The binder covers a mostly helical surface of a MerR family transcriptional regulator from unclassified Clostridioides, where hydrophobic side chains lie among charged ones. The sequence shown may be a single domain of the protein.

Target: MKYPMDDVSKITNISSSSIRFYEEKDLLLSISSKPSGVRYFCEEDIERLTFIKDLKNAGLSIKDIHECFHLCDMGDDTIDKRIQLFQ

Starting binder, a nanobody: EVQLVESGGGLVQPGGSLRLSCAASGFPVRLAITAWFRQAPGKEREFVAESRPFAPIKYGASVVGRFTMSRDDSKNTVYLQMNSLRAEDTAVYYCAALIFLGGTLTEVYWGQGTLVTVSS

Structure prediction before any mutation:
């Protein structure tokens, strides 16, 4: 399902300017359609924005948030690495 | 203070079911990578299931289709529903978390474990 900017801003209670900032920082999956530049966001983008809001409220920097998303995006090989962290 | 406390282990017959709970404190489970591991006597610790933000739950090959991991954010608790239990599932089950809100993002916290025994 696709959401326009105004809907995403209302759902998350995050300003359009902040959402654009997070997009520019590569924290969202958003897709610009056509030369008009109209943006659409997916359900995962809403989840990412809510996650960002919670992490910022806890005092994390944008760099820290990037690292969190990197850890969340790692594939099956992260399972074995996590087991080995205590060995 | 971060704590993970497993419960729900016990003795169950083959083919039976158990639900394990992992009550977390000191961090919201929603803002963490959480996992279940198990260790049978004399064996290395084995991956069971992992919950990551923005991803489907991952299961170990030996338990896929029989075990279901879930999360209740309002109770700050992670669950493992174990169905169609077999003798090979006998192990101490551990809850683990990688927490995004604390010092290093590479630090993993472990519970003390809960014993599951599947015996006829």
């Amino acid at each position: 399902m696709k959401y326009p900017m105004d809907d995403v801003s209302k759902i998350t209670n995050i300003s359009s300017s902040s959402i654009r900032f997070y997009e520019e920082k590569d924290l969202l999956l958003s897709i610009s359609s056509k030369p008009s530049g109209v943006r659409y966001f997916c359900e995962e983008d809403i989840e990412r924005l809510t996650f960002i809001k919670d992490l910022k409220n806890a005092g994390l920097s944008i760099k820290d948030i990037h690292e969190c998303f990197h850890l969340c995006d790692m594939g099956d090989d992260t399972i074995d690495k996590r087991i080995q962290l205590f060995q | 203070e971060v704590q993970l406390v497993e419960s729900g282990g016990g003795l169950v017959q083959p083919g039976g079911s158990l639900r394990l709970s992992c009550a977390a404190s000191g961090f919201p489970v929603r803002l963490a990578i959480t996992a279940w591991f198990r260790q049978a006597p004399g064996k290395e610790r084995e991956f069971v299931a992992e919950s990551r933000p923005f991803a489907p739950i991952k299961y170990g090959a030996s338990v896929v289709g029989r075990f279901t991991m879930s999360r209740d954010d309002s109770k700050n608790t992670v669950y493992l529903q174990m169905n169609s239990l077999r003798a090979e599932d006998t192990a101490v089950y551990y809850c683990a978390a990688l927490i995004f809100l604390g010092g290093t993002l590479t630090e993993v916290y472990w519970g003390q474990g809960t014993l599951v025994t599947v015996s006829s």

Numbering runs sequentially along each chain, with no antibody scheme. The structures and effects on binding described here are a model's predictions, and none has been measured. Each step makes substitutions in the reference, meaning the best design so far, which at first is the starting nanobody.

## Step 1: position 101

What happens to affinity for the target when L101E is introduced into the binder? Predicted affinity falls. In CDR3, L101 only grazes the target's L60, and glutamate makes no steady contact. A charge probably suits this nonpolar edge poorly, so leucine stays.

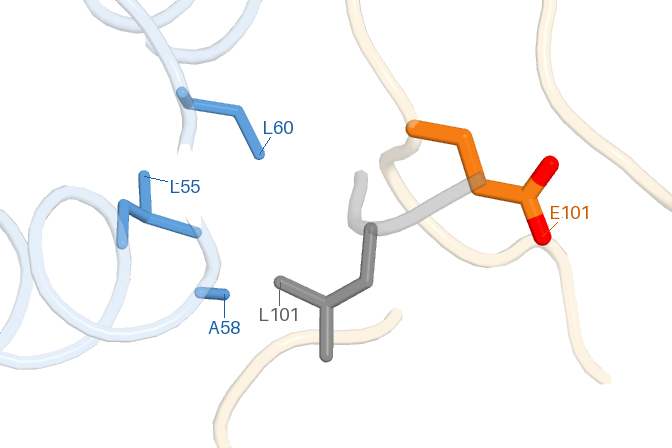
L101E beside target L55, A58 and L60, with the old side chain gray, the new one orange and target residues blue. Only one of the repeated predictions is pictured each time, with dashes for its possible hydrogen bonds; the description keeps to bonds found in a majority of the models.

## Step 2: positions 55 and 106

Could A55N/T106R boost the binder's hold on the target? Yes, it is predicted to boost binding, and the pair enters the reference. Neither original residue has a steady contact. N55 in CDR2 hydrogen-bonds to the backbone of target C72, a bond the binder's R52 gives up, while R106 in CDR3 brushes target L71. Binder K58 loses its salt bridge to target D76 and joins binder F47 against target R82. Either substitution could be responsible.

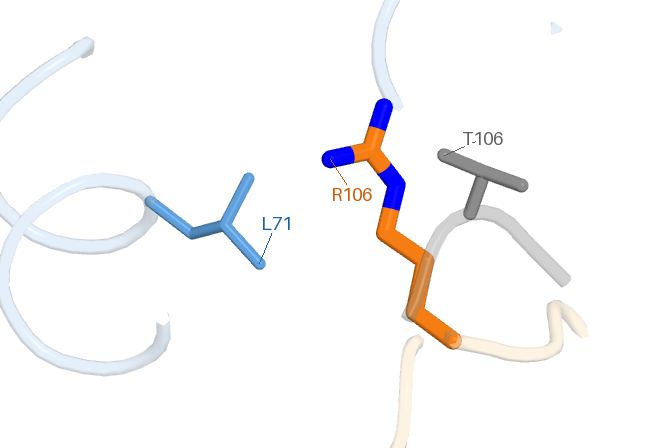
T106R near target L71, with the old binder laid onto the new pose.

## Step 3: positions 31 and 33

Does L31K/I33L strengthen binding to the target? No, predicted binding gets much weaker, and the reference stands. In CDR1, L31 rests on target F51 and D54, and I33 on target F86. The variant has no reliable placement, so it is unclear whether the new charge or the altered branching does the harm.

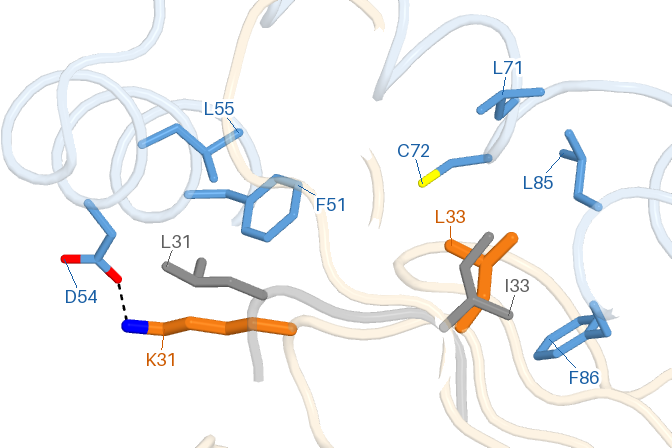
L31K/I33L among target F51, D54, L71 and F86.

## Step 4: positions 59 and 96

How would Y59N/A96V change the interaction with the target? It would be expected to weaken it, so neither is kept. CDR2 position 59 loses a light touch on target I79, while valine at the base of CDR3 meets target F86 as alanine does. Binder N55 loses its bond to target C72, though binder R52 regains one. Small shifts like these may add up, with no clear culprit.

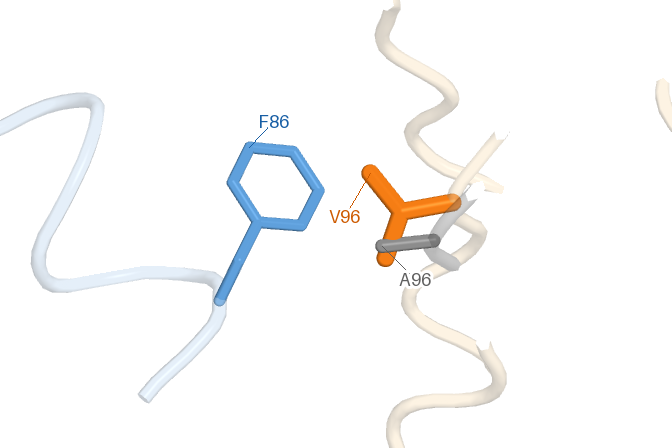
A96V against target F86.

## Step 5: position 35

Suppose A35L were present. Would this become a poorer binder of the target? Yes, a poorer one by prediction, so alanine stays. A35 in CDR1 lies against target F86, whereas leucine finds no steady partner. The pose moves, and the binder's I33 also leaves F86. This suggests that the target's ring fits best against a small side chain here.

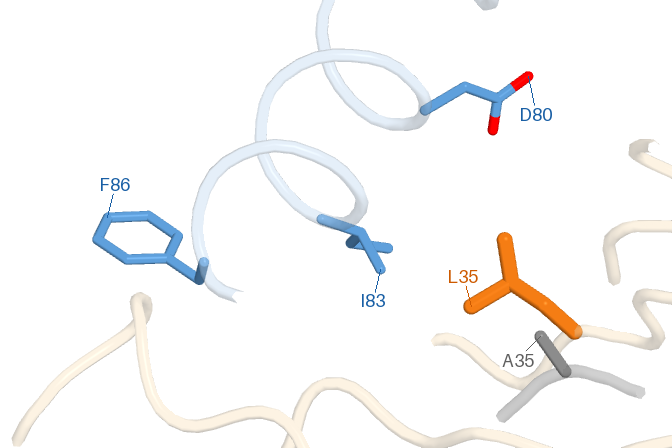
A35L near target D80, I83 and F86.

## Step 6: positions 34 and 106

What happens to affinity when T34Y/R106V is introduced? Computed affinity falls sharply, and both are discarded. In the reference, binder T34 just reaches target F86 and binder R106 skims target L71. The variant cannot be placed with confidence. Those faint contacts hardly explain the loss, although a bulky tyrosine might disturb CDR1.

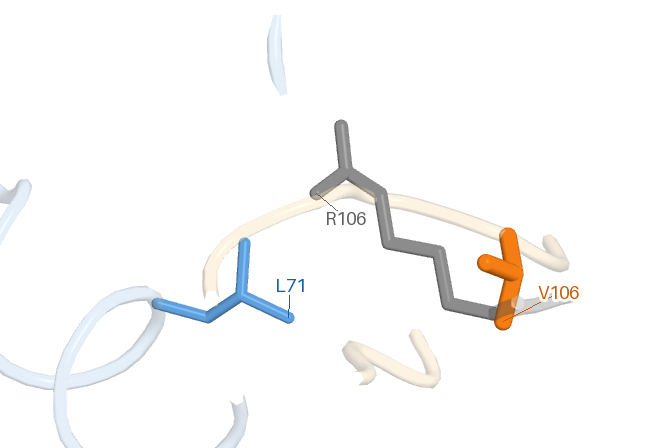
R106V near target L71, with the variant laid onto the earlier design's pose.

## Step 7: positions 55 and 96

Could N55I/A96L tighten the binder's grip? No, it is predicted to reduce binding a great deal, and the reference is unchanged. Isoleucine's side chain cannot reproduce the hydrogen bond from binder N55 to the backbone of target C72, and leucine adds bulk where binder A96 meets target F86. Either could matter, but the resulting pose is too uncertain to tell.

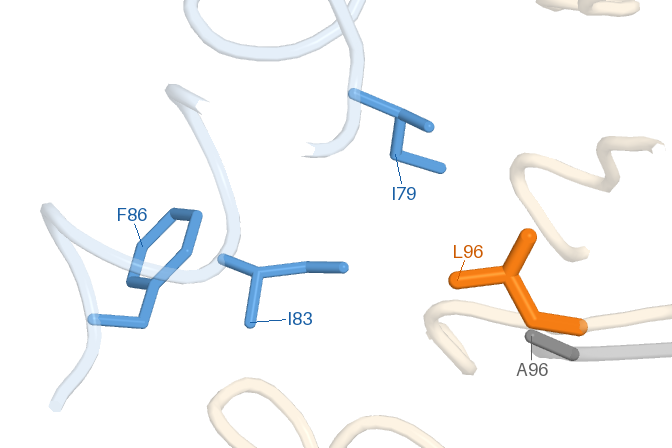
A96L near target I79, I83 and F86.

## Step 8: positions 35 and 54

Does A35L/F54L strengthen binding? No, modelled binding gets weaker, and the pair is dropped. Binder L35 touches target I83 in place of F86, and binder I33 again comes off F86. In CDR2, L54 keeps the phenylalanine's contacts with target E47, R48, F51 and F69 but loses E44. Since A35L is unfavorable alone, F54L need not be to blame.

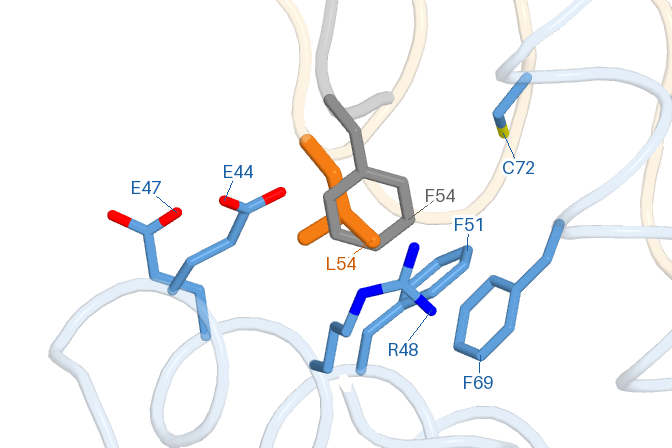
F54L among target E44, E47, R48, F51, F69 and C72.

## Step 9: positions 33 and 50

How would I33M/E50Q change the interaction? It would be expected to weaken it greatly, so both original residues remain. E50 in CDR2 forms a salt bridge with target R82, which neutral glutamine cannot do, and methionine is more flexible than the isoleucine resting on target F86. Losing the charge pair is a plausible cause, but no dependable pose emerges and the two effects cannot be separated.

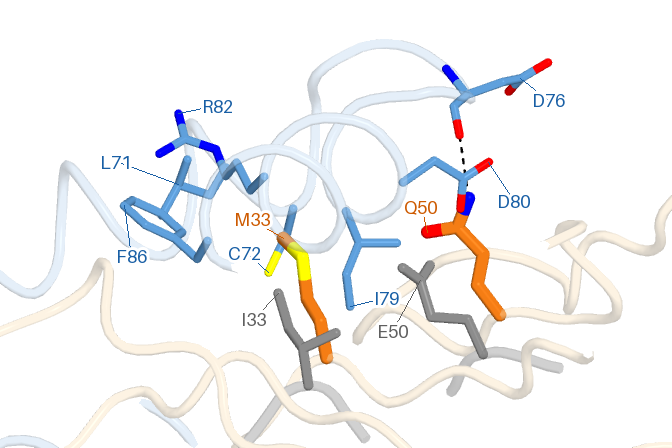
I33M/E50Q near target L71, C72, R82 and F86.

## Step 10: positions 98 and 100

Suppose L98D/F100M were present. Would the binder be poorer? Yes, it is predicted to be, and the reference stands. In CDR3, position 98 trades packing on target L85 for contact with I79 and a salt bridge to R82. Binder M100 keeps target C68 and L71 and adds C72. The pose shifts, however, taking binder I33, A35 and F37 off target F86. The new charge pair apparently does not repay the lost hydrophobic packing.

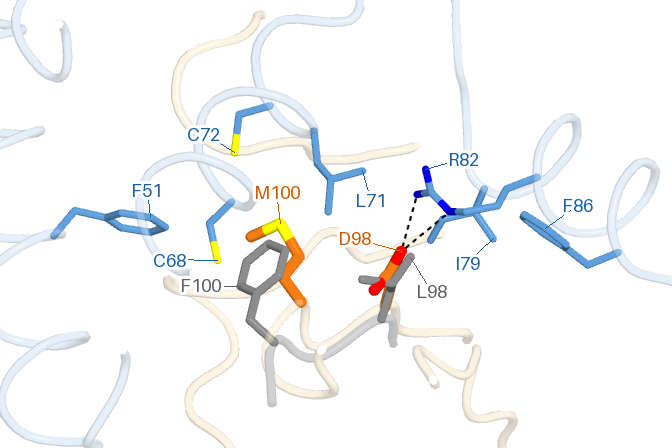
L98D/F100M among target C68, L71, C72, I79 and R82.

## Step 11: positions 58 and 96

What happens to affinity when K58W/A96F is introduced? Predicted affinity drops steeply, and neither is retained. In the reference, K58 in CDR2 pairs with target D77 and lies against target R82 despite their like charges, while binder A96 touches target F86. Neither new ring makes a steady contact. Binder A35 also leaves target F86 and binder L98 leaves target L85, suggesting that the added bulk disrupts the fit.

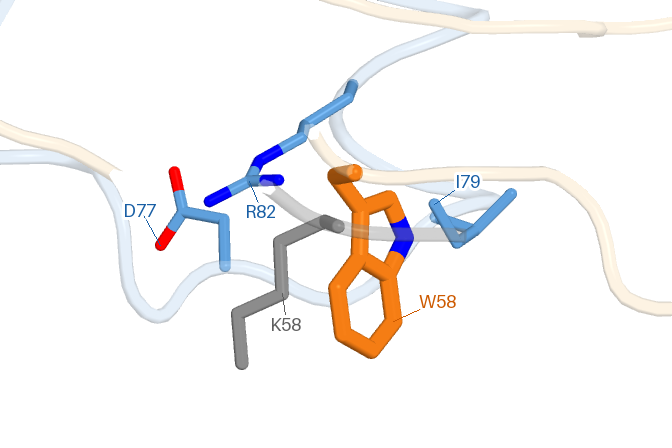
K58W near target D77, I79 and R82.

## Step 12: position 54

Could F54M boost binding? No, computed binding stays about level, and the reference keeps phenylalanine. Methionine gives up target E44 but still lies against E47, R48, F51 and F69. A flexible hydrophobic side chain seems to fill this site about as well as a ring.

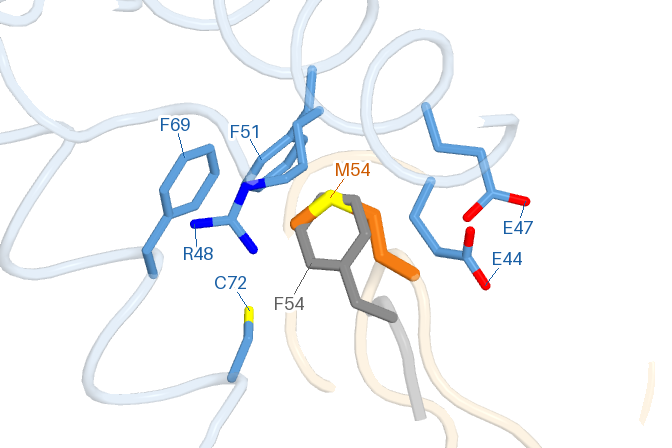
F54M among target E44, E47, R48, F51, F69 and C72.

## Step 13: positions 31 and 101

Does L31T/L101V strengthen binding? Yes, it strengthens predicted binding, and both are carried forward. Binder T31 keeps leucine's contacts with target F51 and D54. Binder V101 lightly touches target L60, where L101 has no steady contact in the reference. Binder R30 gains target T50, and binder K58 gains target I79 while easing its like-charge approach to R82. The smaller side chains may let the loops settle, though the credit cannot be divided.

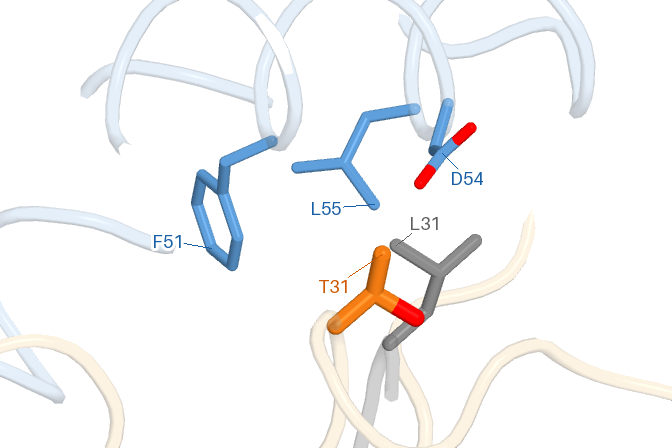
L31T beside target F51, D54 and L55.

## Step 14: positions 30 and 106

How would R30Y/R106G change the interaction? It would be expected to weaken it, so both arginines stay. In CDR1, tyrosine still meets target T50 but replaces the salt bridge to D54 with a hydrogen bond, and binder T31 slips off D54. Glycine loses binder R106's slight contact with target L71 and L85. The acidic D54 may prefer a charged partner, though the glycine could also contribute.

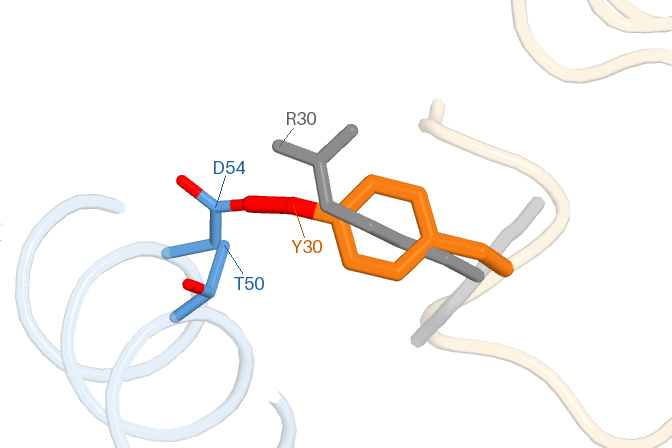
R30Y beside target T50 and D54.

## Step 15: position 102

Suppose G102P were present. Would the binder be poorer? No, the prediction is a better one, and it becomes the reference. G102 in CDR3 only skims target L60 and D64, while proline settles against the target loop at G59 and L60. Its ring adds nonpolar surface and probably stiffens CDR3, enough to outweigh binder I33 losing contact with target L71.

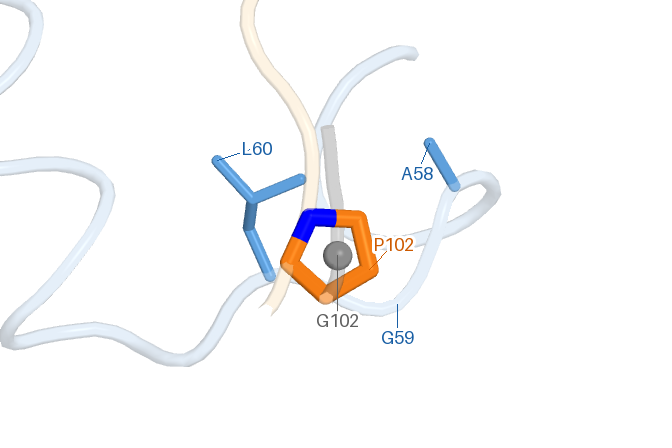
G102P against target A58, G59 and L60.

## Step 16: positions 31 and 102

What happens to affinity when T31F/P102G is introduced? Modelled affinity falls a long way, and both are rejected. Binder G102 abandons target G59 and L60 and barely reaches D64, undoing the previous gain. Binder F31 touches target F51 and D54 just as threonine does, so its bulk brings no new partner and may add to the loss.

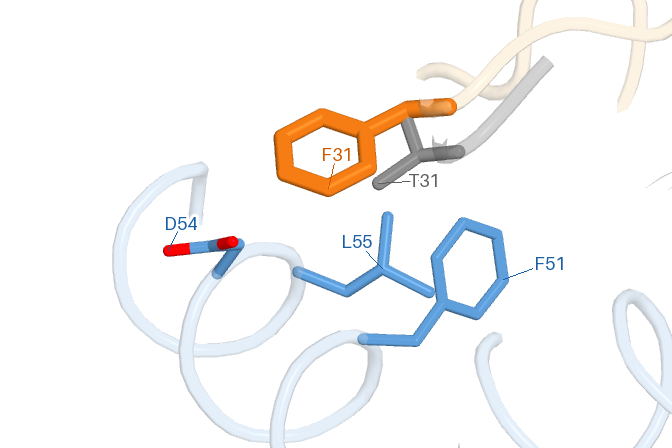
T31F beside target F51, D54 and L55.

## Step 17: position 54

Could F54Y boost binding? No, predicted binding stays about the same, so phenylalanine remains. Tyrosine keeps the old contacts, adds target C72 and D73, and hydrogen-bonds to D73 and the backbone of F69. Meanwhile binder T31 loses target F51, and binder F47 loses target I79 and I83. Those losses, or the cost of taking a hydroxyl out of water, may cancel the gains.

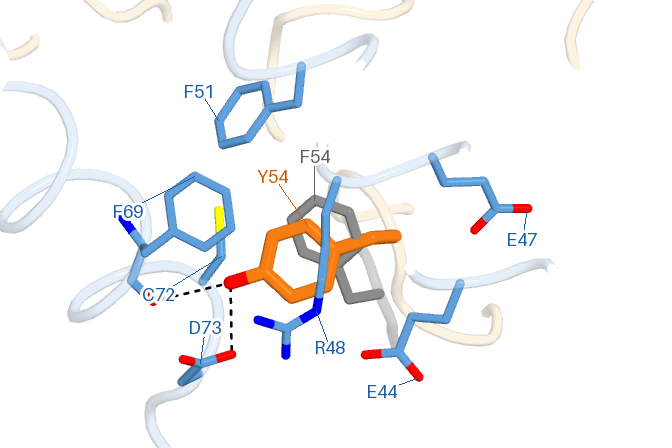
F54Y among target E44, E47, R48, F51, F69, C72 and D73.

## Step 18: positions 98 and 105

Does L98R/L105F strengthen binding? No, computed binding gets weaker, and both leucines stay. In CDR3, R98 still packs against target L85 and adds a hydrogen bond to its backbone. Binder F105 keeps target D64 and E67 and gains C68, while binder R106 leaves target L71. The contacts do not readily explain the decline, though a charge beside nonpolar L85 may be costly.

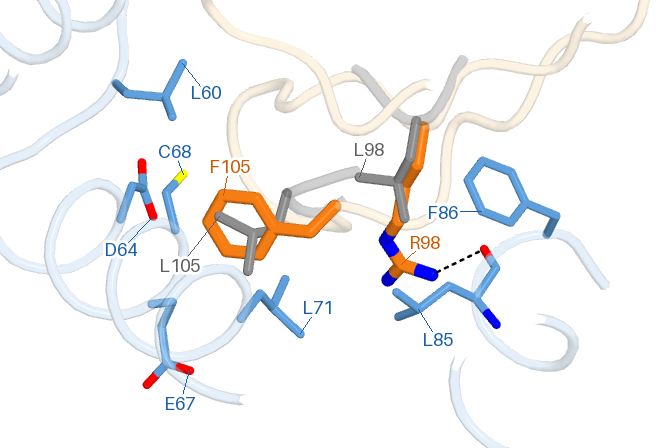
L98R/L105F near target D64, E67, C68, L71 and L85.

## Step 19: positions 31 and 55

How would T31F/N55S change the interaction? It is predicted to weaken it, and the reference is unchanged. Binder S55 preserves the hydrogen bond to the backbone of target C72, and binder F31 adds target T50 to F51 and D54. But binder R30 loses its salt bridge to target D54, binder P53 leaves target F51, and binder P102 leaves target G59. Crowding by the ring is plausible, although the serine is not cleared.

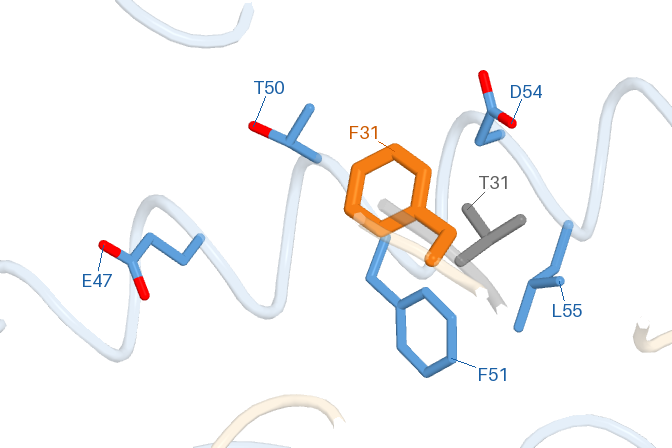
T31F among target E47, T50, F51, D54 and L55.

## What the target wants

The best design overall is the one from step 15, carrying L31T/A55N/L101V/G102P/T106R. It has a confidently modelled interface and is predicted to bind far better than the starting nanobody.

Final sequence: EVQLVESGGGLVQPGGSLRLSCAASGFPVRTAITAWFRQAPGKEREFVAESRPFNPIKYGASVVGRFTMSRDDSKNTVYLQMNSLRAEDTAVYYCAALIFVPGTLREVYWGQGTLVTVSS

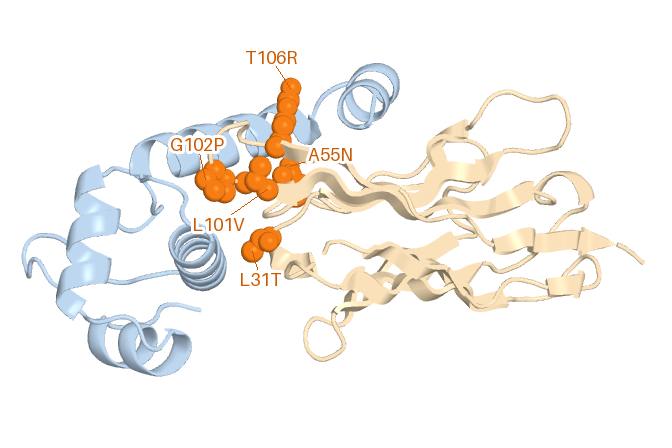
The final complex, with the target pale blue, the binder pale orange and side chains that differ from the start as orange spheres.

The predictions favor close hydrophobic packing around target F86, supplied by binder I33, A35, F37, A96, V108 and W110, with binder F47 on target I79, R82 and I83. Binder positions 35 and 96 appear to need small side chains, although 96 is only varied alongside other substitutions. Binder P53 and F100 cover target F51 and C72. Position 54 fills the neighboring site about equally well with phenylalanine, methionine or tyrosine.

The favored polar anchors are binder R30 paired with target D54, binder E50 paired with target R82, and a hydrogen-bonding residue such as binder N55 at the backbone of target C72. The best design also has a compact threonine at 31, nonpolar residues at 98 and 101, and arginine at 106. Proline at 102, against target G59 and L60, is the one gain traceable to a single substitution.

The predictions argue against added bulk at binder positions 31, 35 and 96, glutamate at 101, and probably any charge at 98 or the loss of either anchoring salt bridge. Above all, they favor keeping target F86 covered, since new contacts elsewhere do not compensate in the variants that pull away from it.